An arginine on a loop of the PRC-barrel domain-containing protein from Myxococcia offers a binder two things: a positive charge to pair with and a long side chain to lie against. The site around it included several strands, another loop and a helix rich in phenylalanine. No assay was run, so every structure and every effect on binding here is a model's prediction.

The target sequence: MRIRYTRLKVMEVVADAEGRLLGSVRRLLFDSRKRVMLGLAFKGRTLSTEHWARAEDIGRVGENIVFLKNAAAAHDDQPPGRDLEDMFGLSVTSLDGKRLGSLDDAVFESDDWTLKALVLDNGGEVDVDADTVLGEDTILLRKGAADEVRHPVTAGGGFFSRIFHSQPPPPTPERPRRSRRRRKD

The starting design, a 67-residue minibinder: SLRERIDRYAEDIKEALEKKGLDLMSLEEIRRIVEKYMKKAEEGMPKHEALEKIFGEIRDIVLRRAQ

Here is the predicted structure of the unmutated complex.
């Protein structure tokens, strides 16, 4: 199953064998050379530090929950890899010189956790292939990639993303909008 | 005990919502949803399915109240 990082980012982590809520997903631990998720970092209410689990110890991914095989899969030492979000905002350009946009999300295969597609800031999705280069300052795609961008209609649990993991609470509203309506109505 | 598991889950969920600035449900509301599906799990619903239904109902309520 293909799954977006922002869907994973809003999920809770449960130890399946024990039925215990461990915490909320915080980071995707990524290997840019191998193009795979190495694991997930998460934090629970009783934890002062992040914990993490290896991708191989993820037994199941639901709509709202990442199920680890058991509680022993949760580690409190230094996790491997880098935060996938370090790549967000990088320019995405094809080898024929077309700028596709900026990286906004990533799509993984849940069976092996390999990176399968990039999501652009305009919502477009483009597959990763052997010619893809995940550079430090830019992402380079195959020639003609701009013509292969898809615009999926699926919102896929995006409401949880907005509510559980996304933006800080809005500032106190100042109502400038209601005052701007005063133009003579 | 089942009651203790229900209470622990409800408290954990309440705190997770509060930490996200989404304190839009009382502990008692959350507890009722947890209780409903944990009892179904005791009656044979797969545990992972019961947990998905708990978080799904809570998500739906929070989304409606956040609008």
């Amino acid at each position: 199953m293909r799954i977006r990082y922002t869907r994973l980012k809003v999920m809770e982590v449960v130890a399946d064998a024990e039925g215990r809520l461990l915490g909320s997903v915080r980071r995707l631990l990524f290997d840019s050379r191998k193009r795979v998720m190495l694991g997930l970092a998460f934090k629970g209410r009783t934890l002062s530090t992040e914990h993490w689990a290896r991708a191989e110890d993820i037994g199941r991914v639901g709509e709202n929950i990442v199920f680890l095989k058991n509680a022993a899969a949760a580690h409190d030492d230094q996790p491997p890899g880098r935060d996938l979000e370090d790549m967000f905002g990088l320019s995405v350009t094809s080898l024929d010189g077309k700028r596709l946009g900026s990286l906004d999300d990533a799509v993984f295969e849940s069976d092996d956790w390999t990176l399968k597609a990039l999501v652009l800031d305009n919502g477009g999705e483009v597959d990763v292939d052997a010619d893809t280069v995940l550079g430090e300052d830019t992402i380079l795609l195959r020639k003609g990639a701009a013509d292969e961008v898809r615009h999926p209609v699926t919102a896929g649990g995006g409401f949880f993303s907005r509510i559980f993991h996304s933006q800080p609470p809005p500032p106190t509203p100042e109502r400038p909008r209601r005052s701007r309506r005063r133009r003579k109505d | 005990s089942l009651r203790e598991r229900i209470d622990r889950y409800a408290e954990d969920i309440k705190e997770a919502l509060e930490k996200k600035g989404l304190d839009l449900m009382s502990l008692e509301e959350i507890r009722r949803i947890v209780e409903k599906y944990m009892k179904k799990a005791e009656e044979g619903m797969p545990k992972h399915e019961a947990l998905e239904k708990i978080f799904g109902e809570i998500r739906d309520i929070v989304l409606r109240r956040a609008q």

This binder faced the target mainly with its first and third helices. Each variant was built on, and compared with, the best design so far, called the reference.

The first variant combined p.Glu11Ser and p.Glu15Arg on the first helix. Binder Glu11 had grazed that loop arginine, target Arg45, while Glu15 lay against it and formed a salt bridge. For this binder, the pair was predicted to hinder binding. No reliable pose emerged. Trading two acids for a serine and a positive charge may have suited Arg45 poorly, though neither replacement was tested alone.

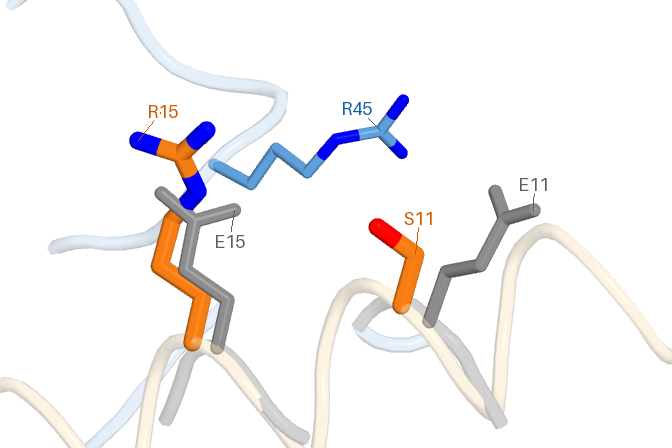
Binder replacements p.Glu11Ser and p.Glu15Arg beside target Arg45, with old side chains gray, new ones orange and target residues blue. Dashes in these pictures mark polar contacts in a single prediction; the text goes by what most predictions agree on, which may be fewer bonds.

Next came p.Glu15Ile with p.Leu63Glu. Binder Glu15 paired with target Arg45, and Leu63, on the third helix, rested on target Phe159. The predicted effect on binding was negative, and the placement of the binder became uncertain. A carboxylate is a poor partner for a hydrophobic patch, but the replacement at position 15 could also have contributed.

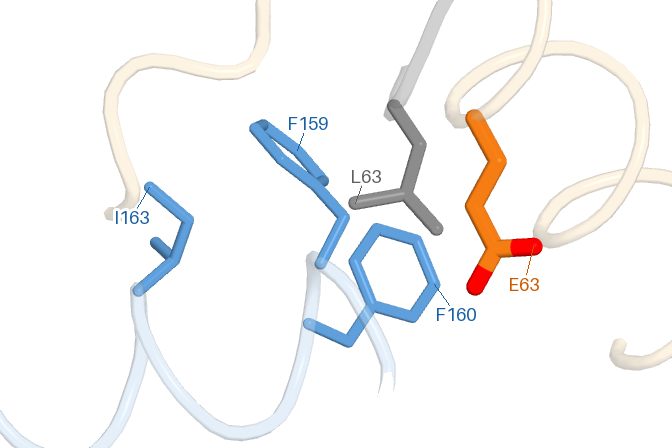
The binder's p.Leu63Glu with target Phe159, Phe160 and Ile163.

The replacement p.Lys20Asn changed a binder lysine that formed a salt bridge with target Glu12 and leaned on target Phe164. Here the replacement sharply lowered predicted binding, leaving no dependable pose. Asparagine is shorter and uncharged, so it probably could not stand in for lysine opposite the glutamate.

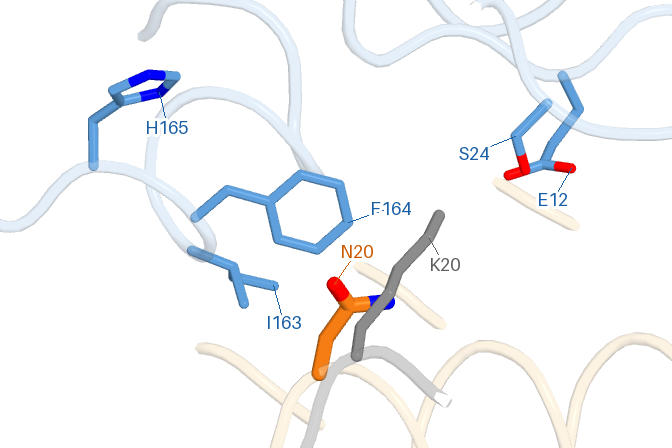
The binder's p.Lys20Asn with target Glu12, Ser24, Ile163, Phe164 and His165.

One position earlier, p.Lys19Glu reversed the charge of a binder residue that only brushed target Gly44 and Arg45. Predicted binding of the target improved, and this variant became the reference. The new Glu19 formed a salt bridge with target Arg26. An acid likely fitted this arginine-rich edge better than another positive charge had.

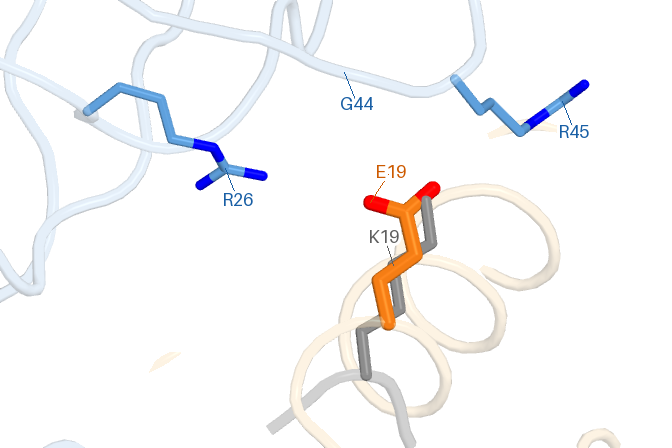
The binder's p.Lys19Glu with target Arg26, Gly44 and Arg45.

Another variant joined p.Ile13Leu to p.Glu15Arg. In the reference, binder Ile13 made glancing contact with target Leu21, and Glu15 lay along target Arg45. The pair was predicted to hinder binding. Leu13 remained just as peripheral, while Arg15 put its positive charge against Arg45. Binder His48 gained a hydrogen bond to target Arg60, but Glu19 lost its salt bridge. Repulsion and the lost bridge were plausible causes, although a role for Leu13 could not be excluded.

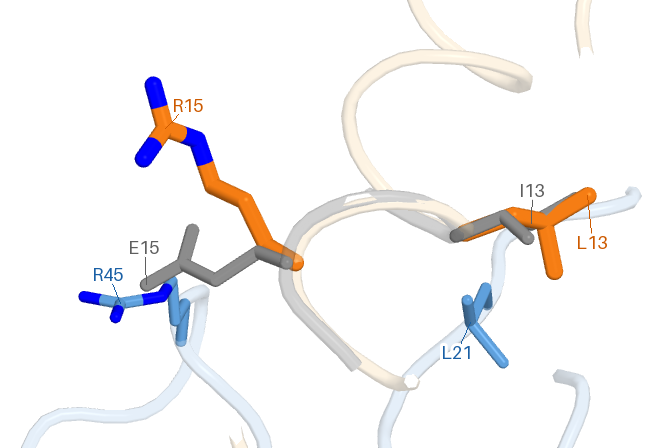
The binder's p.Ile13Leu and p.Glu15Arg with target Leu21 and Arg45.

On the third helix, p.Glu52His altered a residue nestled against the target's stretch from Gly62 to Ile65. Binder Glu52 hydrogen-bonded to the backbone of Glu63, Asn64 and Ile65 there, and to the Asn64 side chain. The computed effect was strongly negative, with no trustworthy pose. A carboxylate can accept several hydrogen bonds from a turn at once, an arrangement a histidine ring would struggle to copy.

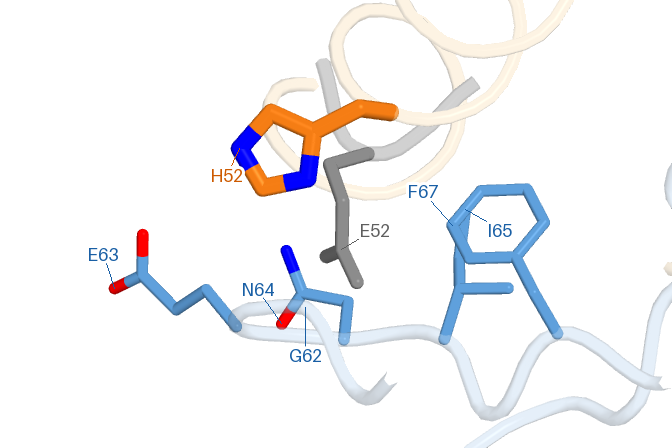
The binder's p.Glu52His with target Gly62, Glu63, Asn64, Ile65 and Phe67.

The pair p.Tyr9Arg and p.Arg59His involved both helices. Binder Tyr9 lay on target Arg20 and Leu21 and hydrogen-bonded to the backbone of Gly19 and Leu21. Binder Arg59 formed a salt bridge with target Glu63 and a hydrogen bond with Asn64, despite sitting near target Arg7. Together they greatly lowered predicted binding, and the model could not place the binder with confidence. Losing either the tyrosine ring or the arginine's reach might have been responsible.

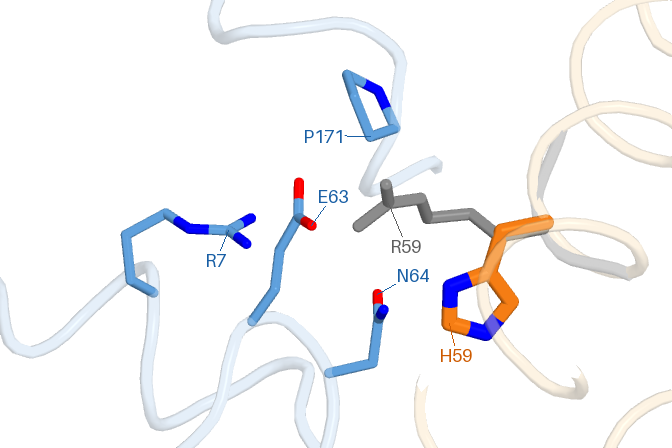
The binder's p.Arg59His, laid onto the earlier design's pose, with target Arg7, Glu63, Asn64 and Pro171.

With p.His48Ser, the change fell on a binder ring that rested against target Arg60 and Phe67. Modelled binding deteriorated severely, and no convincing pose remained. Serine was probably too small to cover the surface that the flat histidine had occupied.

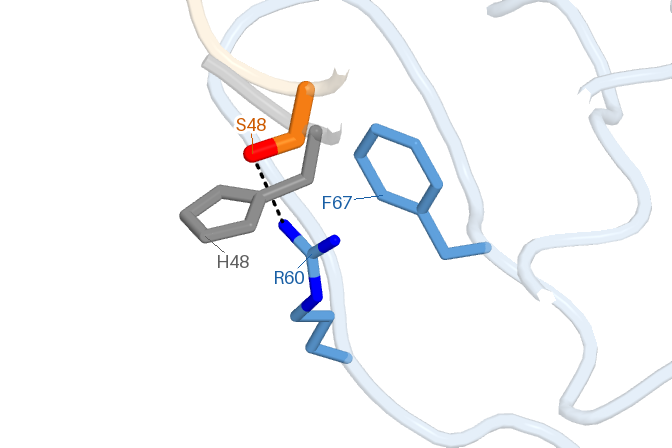
The binder's p.His48Ser with target Arg60 and Phe67.

The replacement p.Glu52Lys reversed the charge of the binder residue hydrogen-bonded to the target's Gly62 to Ile65 stretch. For this binder, it was predicted to hinder binding badly. The pose was again unresolved. Lysine donates hydrogen bonds, whereas this stretch of backbone seemed to need an acceptor.

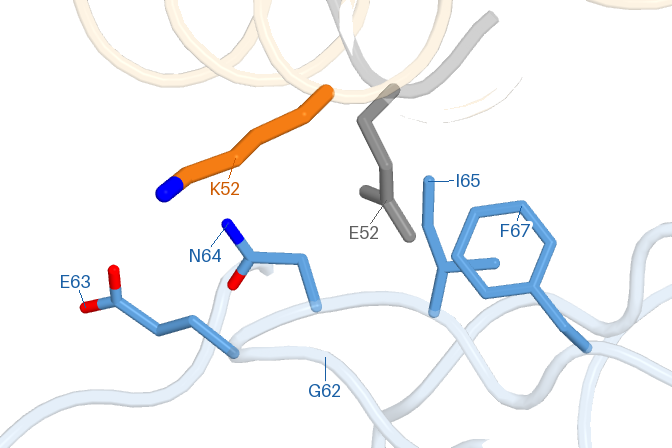
The binder's p.Glu52Lys with target Gly62, Glu63, Asn64, Ile65 and Phe67.

Back on the first helix, p.Arg5Glu and p.Ala16Gly changed two binder residues with no lasting contact with the target. Their predicted effect was positive, and both joined Glu19 in the new reference. The pose shifted, Glu5 just reached target Gly19, and binder His48 picked up a hydrogen bond to target Arg60. Gly16 still made no steady contact. These small changes did not clearly explain the gain, and neither replacement could be credited alone.

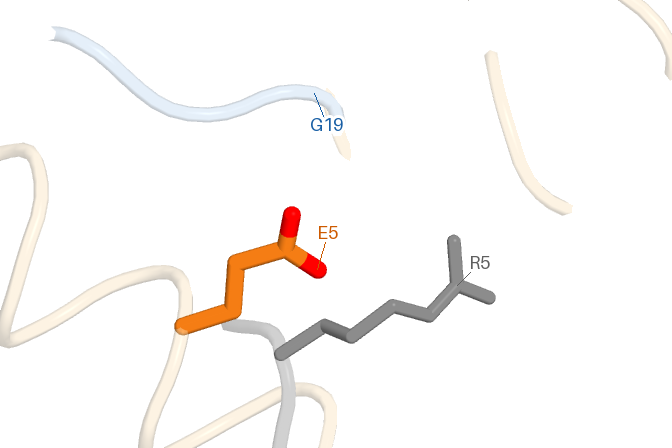
The binder's p.Arg5Glu with target Gly19.

The replacement p.Glu52Gln swapped the binder's carboxylate, still bonded to the backbone of target Glu63, Asn64 and Ile65, for an amide of nearly the same shape. Here predicted binding fell steeply, and no reliable pose was found. Read alongside histidine and lysine, this suggested that size and polarity were not enough. The site appeared to need the negative charge, the two accepting oxygens, or both.

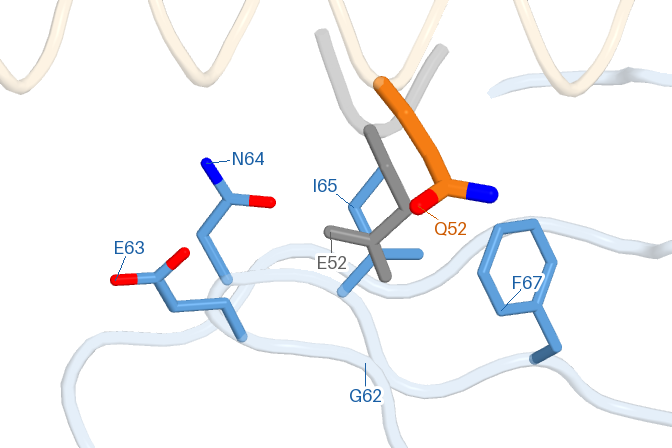
The binder's p.Glu52Gln with target Gly62, Glu63, Asn64, Ile65 and Phe67.

Then p.Glu15Lys was paired with p.Lys20Phe. Binder Glu15 formed a salt bridge with target Arg45, while Lys20 bridged to target Glu12 and now hydrogen-bonded to target Ser24. Computed binding deteriorated greatly, and the pose became uncertain. Phenylalanine could supply neither of Lys20's bonds, consistent with the asparagine result, but a lysine facing Arg45 may have added to the loss.

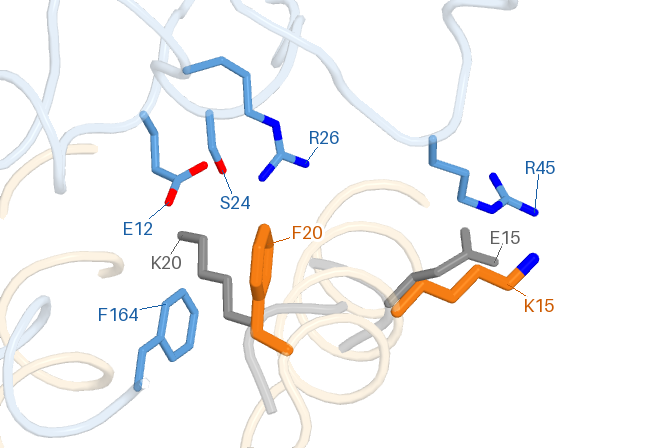
The binder's p.Glu15Lys and p.Lys20Phe, laid onto the earlier design's pose, with target Glu12, Ser24, Arg26, Arg45 and Phe164.

On its own, p.Glu15Asp shortened the binder acid that lay against target Arg45 and paired with its charge. The replacement was predicted to be roughly binding-neutral, so the reference stood. The pose shifted, yet Asp15 kept both the packing and the salt bridge. The exact length of the acid apparently mattered little.

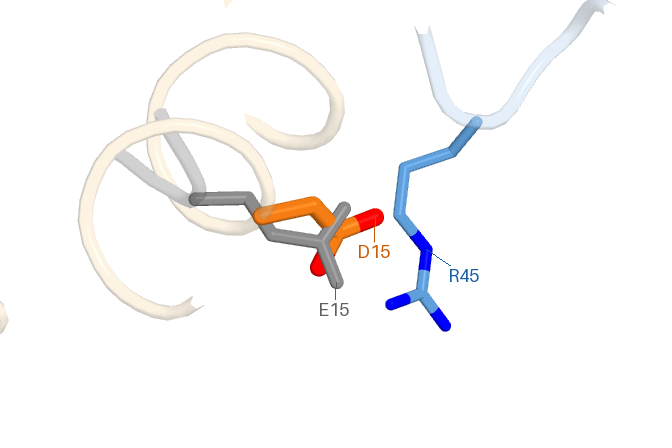
The binder's p.Glu15Asp with target Arg45.

A further variant carried p.Asp12Glu and p.Gln67Phe. Binder Asp12 formed a salt bridge with target Arg45, and Gln67, at the binder's C-terminus, skimmed target Phe159. The modelled effect on binding was negative. The binder's longer Glu12 lay on target Leu21 and no longer paired with Arg45, while its new Phe67 settled against target Phe159 and Ile163. The lost bridge may have outweighed the added packing, though the two replacements were not separated.

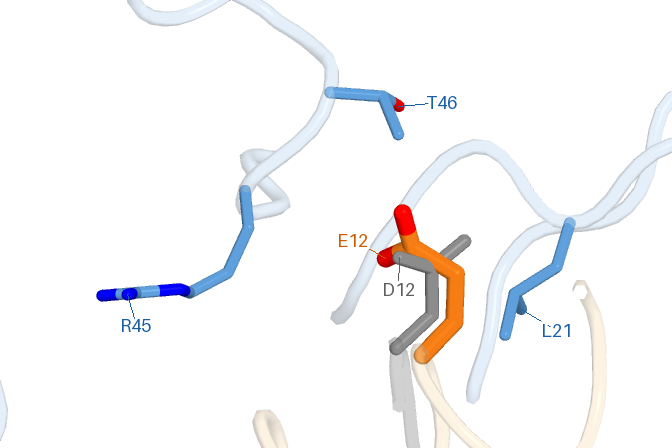
The binder's p.Asp12Glu with target Leu21, Arg45 and Thr46.

The replacement p.His48Met put a flexible chain in place of the binder ring that hydrogen-bonded to target Arg60 and rested on Arg60 and Phe67. Here predicted binding dropped sharply. Met48 touched target Asp16 and Phe67 but left Arg60, and the pose moved. Binder Leu51 and Arg59 gained packing on target Val14 and Val10, respectively. However, binder Lys20 lost its bond to target Ser24, and Glu52 lost its packing on target Glu63 and its bond to the Ile65 backbone. Taken with serine, this suggested that the histidine ring helped seat the binder for its other contacts.

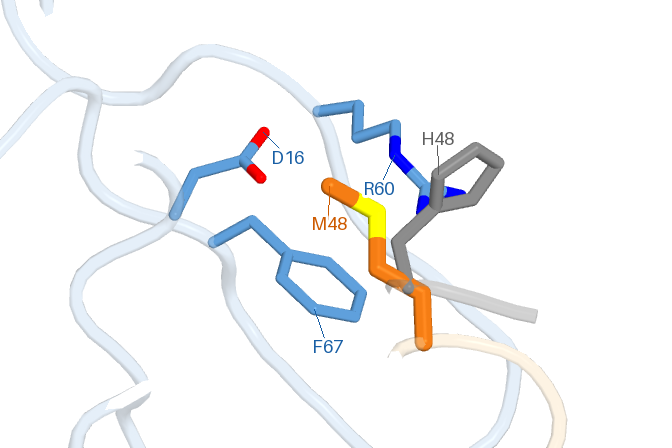
The binder's p.His48Met with target Asp16, Arg60 and Phe67.

With p.Glu15Trp, a large aromatic ring took the place of the binder acid that packed and paired with target Arg45. Predicted binding improved greatly, and the variant became the reference. Trp15 spread across target Lys43, Gly44 and Arg45. Binder Glu11 now lay against Arg45 and formed its own salt bridge, and Asp12 gained contact with target Leu21. The broad ring likely covered this loop better than an acid could, while its neighbors satisfied the arginine's charge.

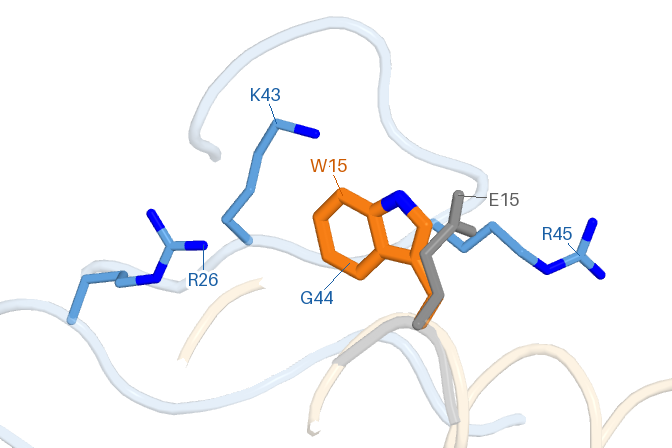
The binder's p.Glu15Trp with target Arg26, Lys43, Gly44 and Arg45.

The reversal p.Trp15Glu was then combined with p.Phe55Arg. Binder Trp15 covered the target's Lys43 to Arg45 stretch, and Phe55 sat against target Glu12, Leu21, Asn64 and Ile65. The pair was predicted to hinder binding severely, and no credible pose emerged. Restoring Glu15 alone would have recreated the previous reference, which had a defined pose, so that loss pointed to Arg55. A charged side chain probably fitted poorly against Leu21 and Ile65.

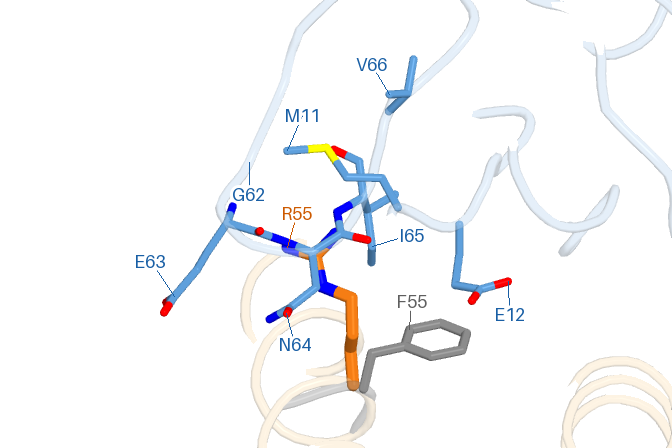
The binder's p.Trp15Glu and p.Phe55Arg, laid onto the earlier design's pose, with target Met11, Glu12 and Gly62 through Val66.

At the C-terminus, p.Gln67Met changed a binder residue that now rested on target Phe159. The predicted effect was about neutral, and the reference was kept. Met67 only grazed Phe159, while binder Arg59 moved away from target Arg7 and gained a salt bridge with target Glu12. These changes may have offset each other, or simply mattered little.

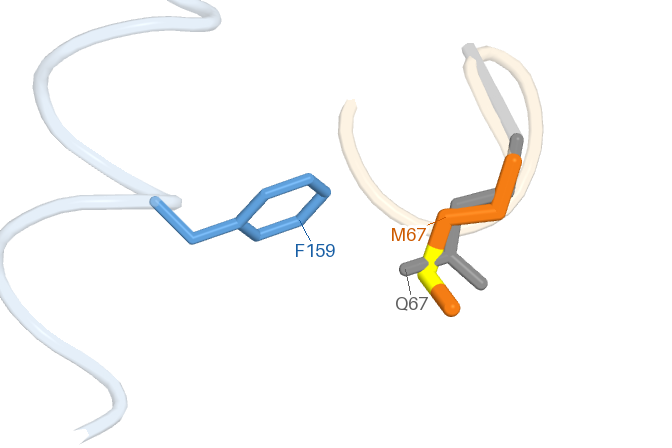
The binder's p.Gln67Met with target Phe159.

The best design overall carried p.Arg5Glu, p.Glu15Trp, p.Ala16Gly and p.Lys19Glu. It was predicted to bind far better than the starting design, with a confidently modelled interface.

The final sequence: SLREEIDRYAEDIKWGLEEKGLDLMSLEEIRRIVEKYMKKAEEGMPKHEALEKIFGEIRDIVLRRAQ

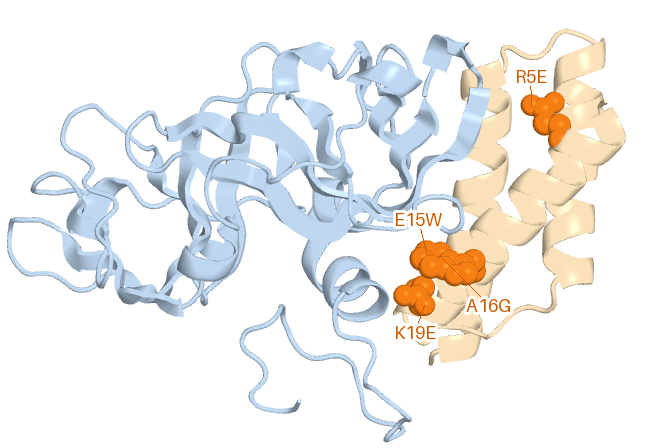
The whole final complex, with the target pale blue, the binder pale orange and side chains that differ from the start as orange spheres.

On the binder's first helix, the predictions favored a broad aromatic side chain surrounded by acids. Trp15 covered the target's Arg45 loop, Glu11 and Asp12 paired with that arginine, and Glu19 reached target Arg26. Beside them, position 20 favored a long, positive lysine for target Glu12 and Ser24.

On the third helix, they favored glutamate at 52 for the target's Gly62 to Ile65 backbone, histidine at 48 against target Phe67, and phenylalanine at 55 against target Leu21 and Ile65. Binder Tyr9 on target Leu21, Arg59 at target Asn64, and Leu63 on target Phe159, Phe160 and Ile163 also looked worth keeping, though each was changed only as part of a pair.

The predictions argued most firmly against replacing binder Lys20, His48 or Glu52, where even glutamine failed to substitute, and against arginine at 55. More tentatively, they disfavored positive charges facing target Arg45, a longer acid at binder position 12, and an acid against the target's phenylalanine-rich helix.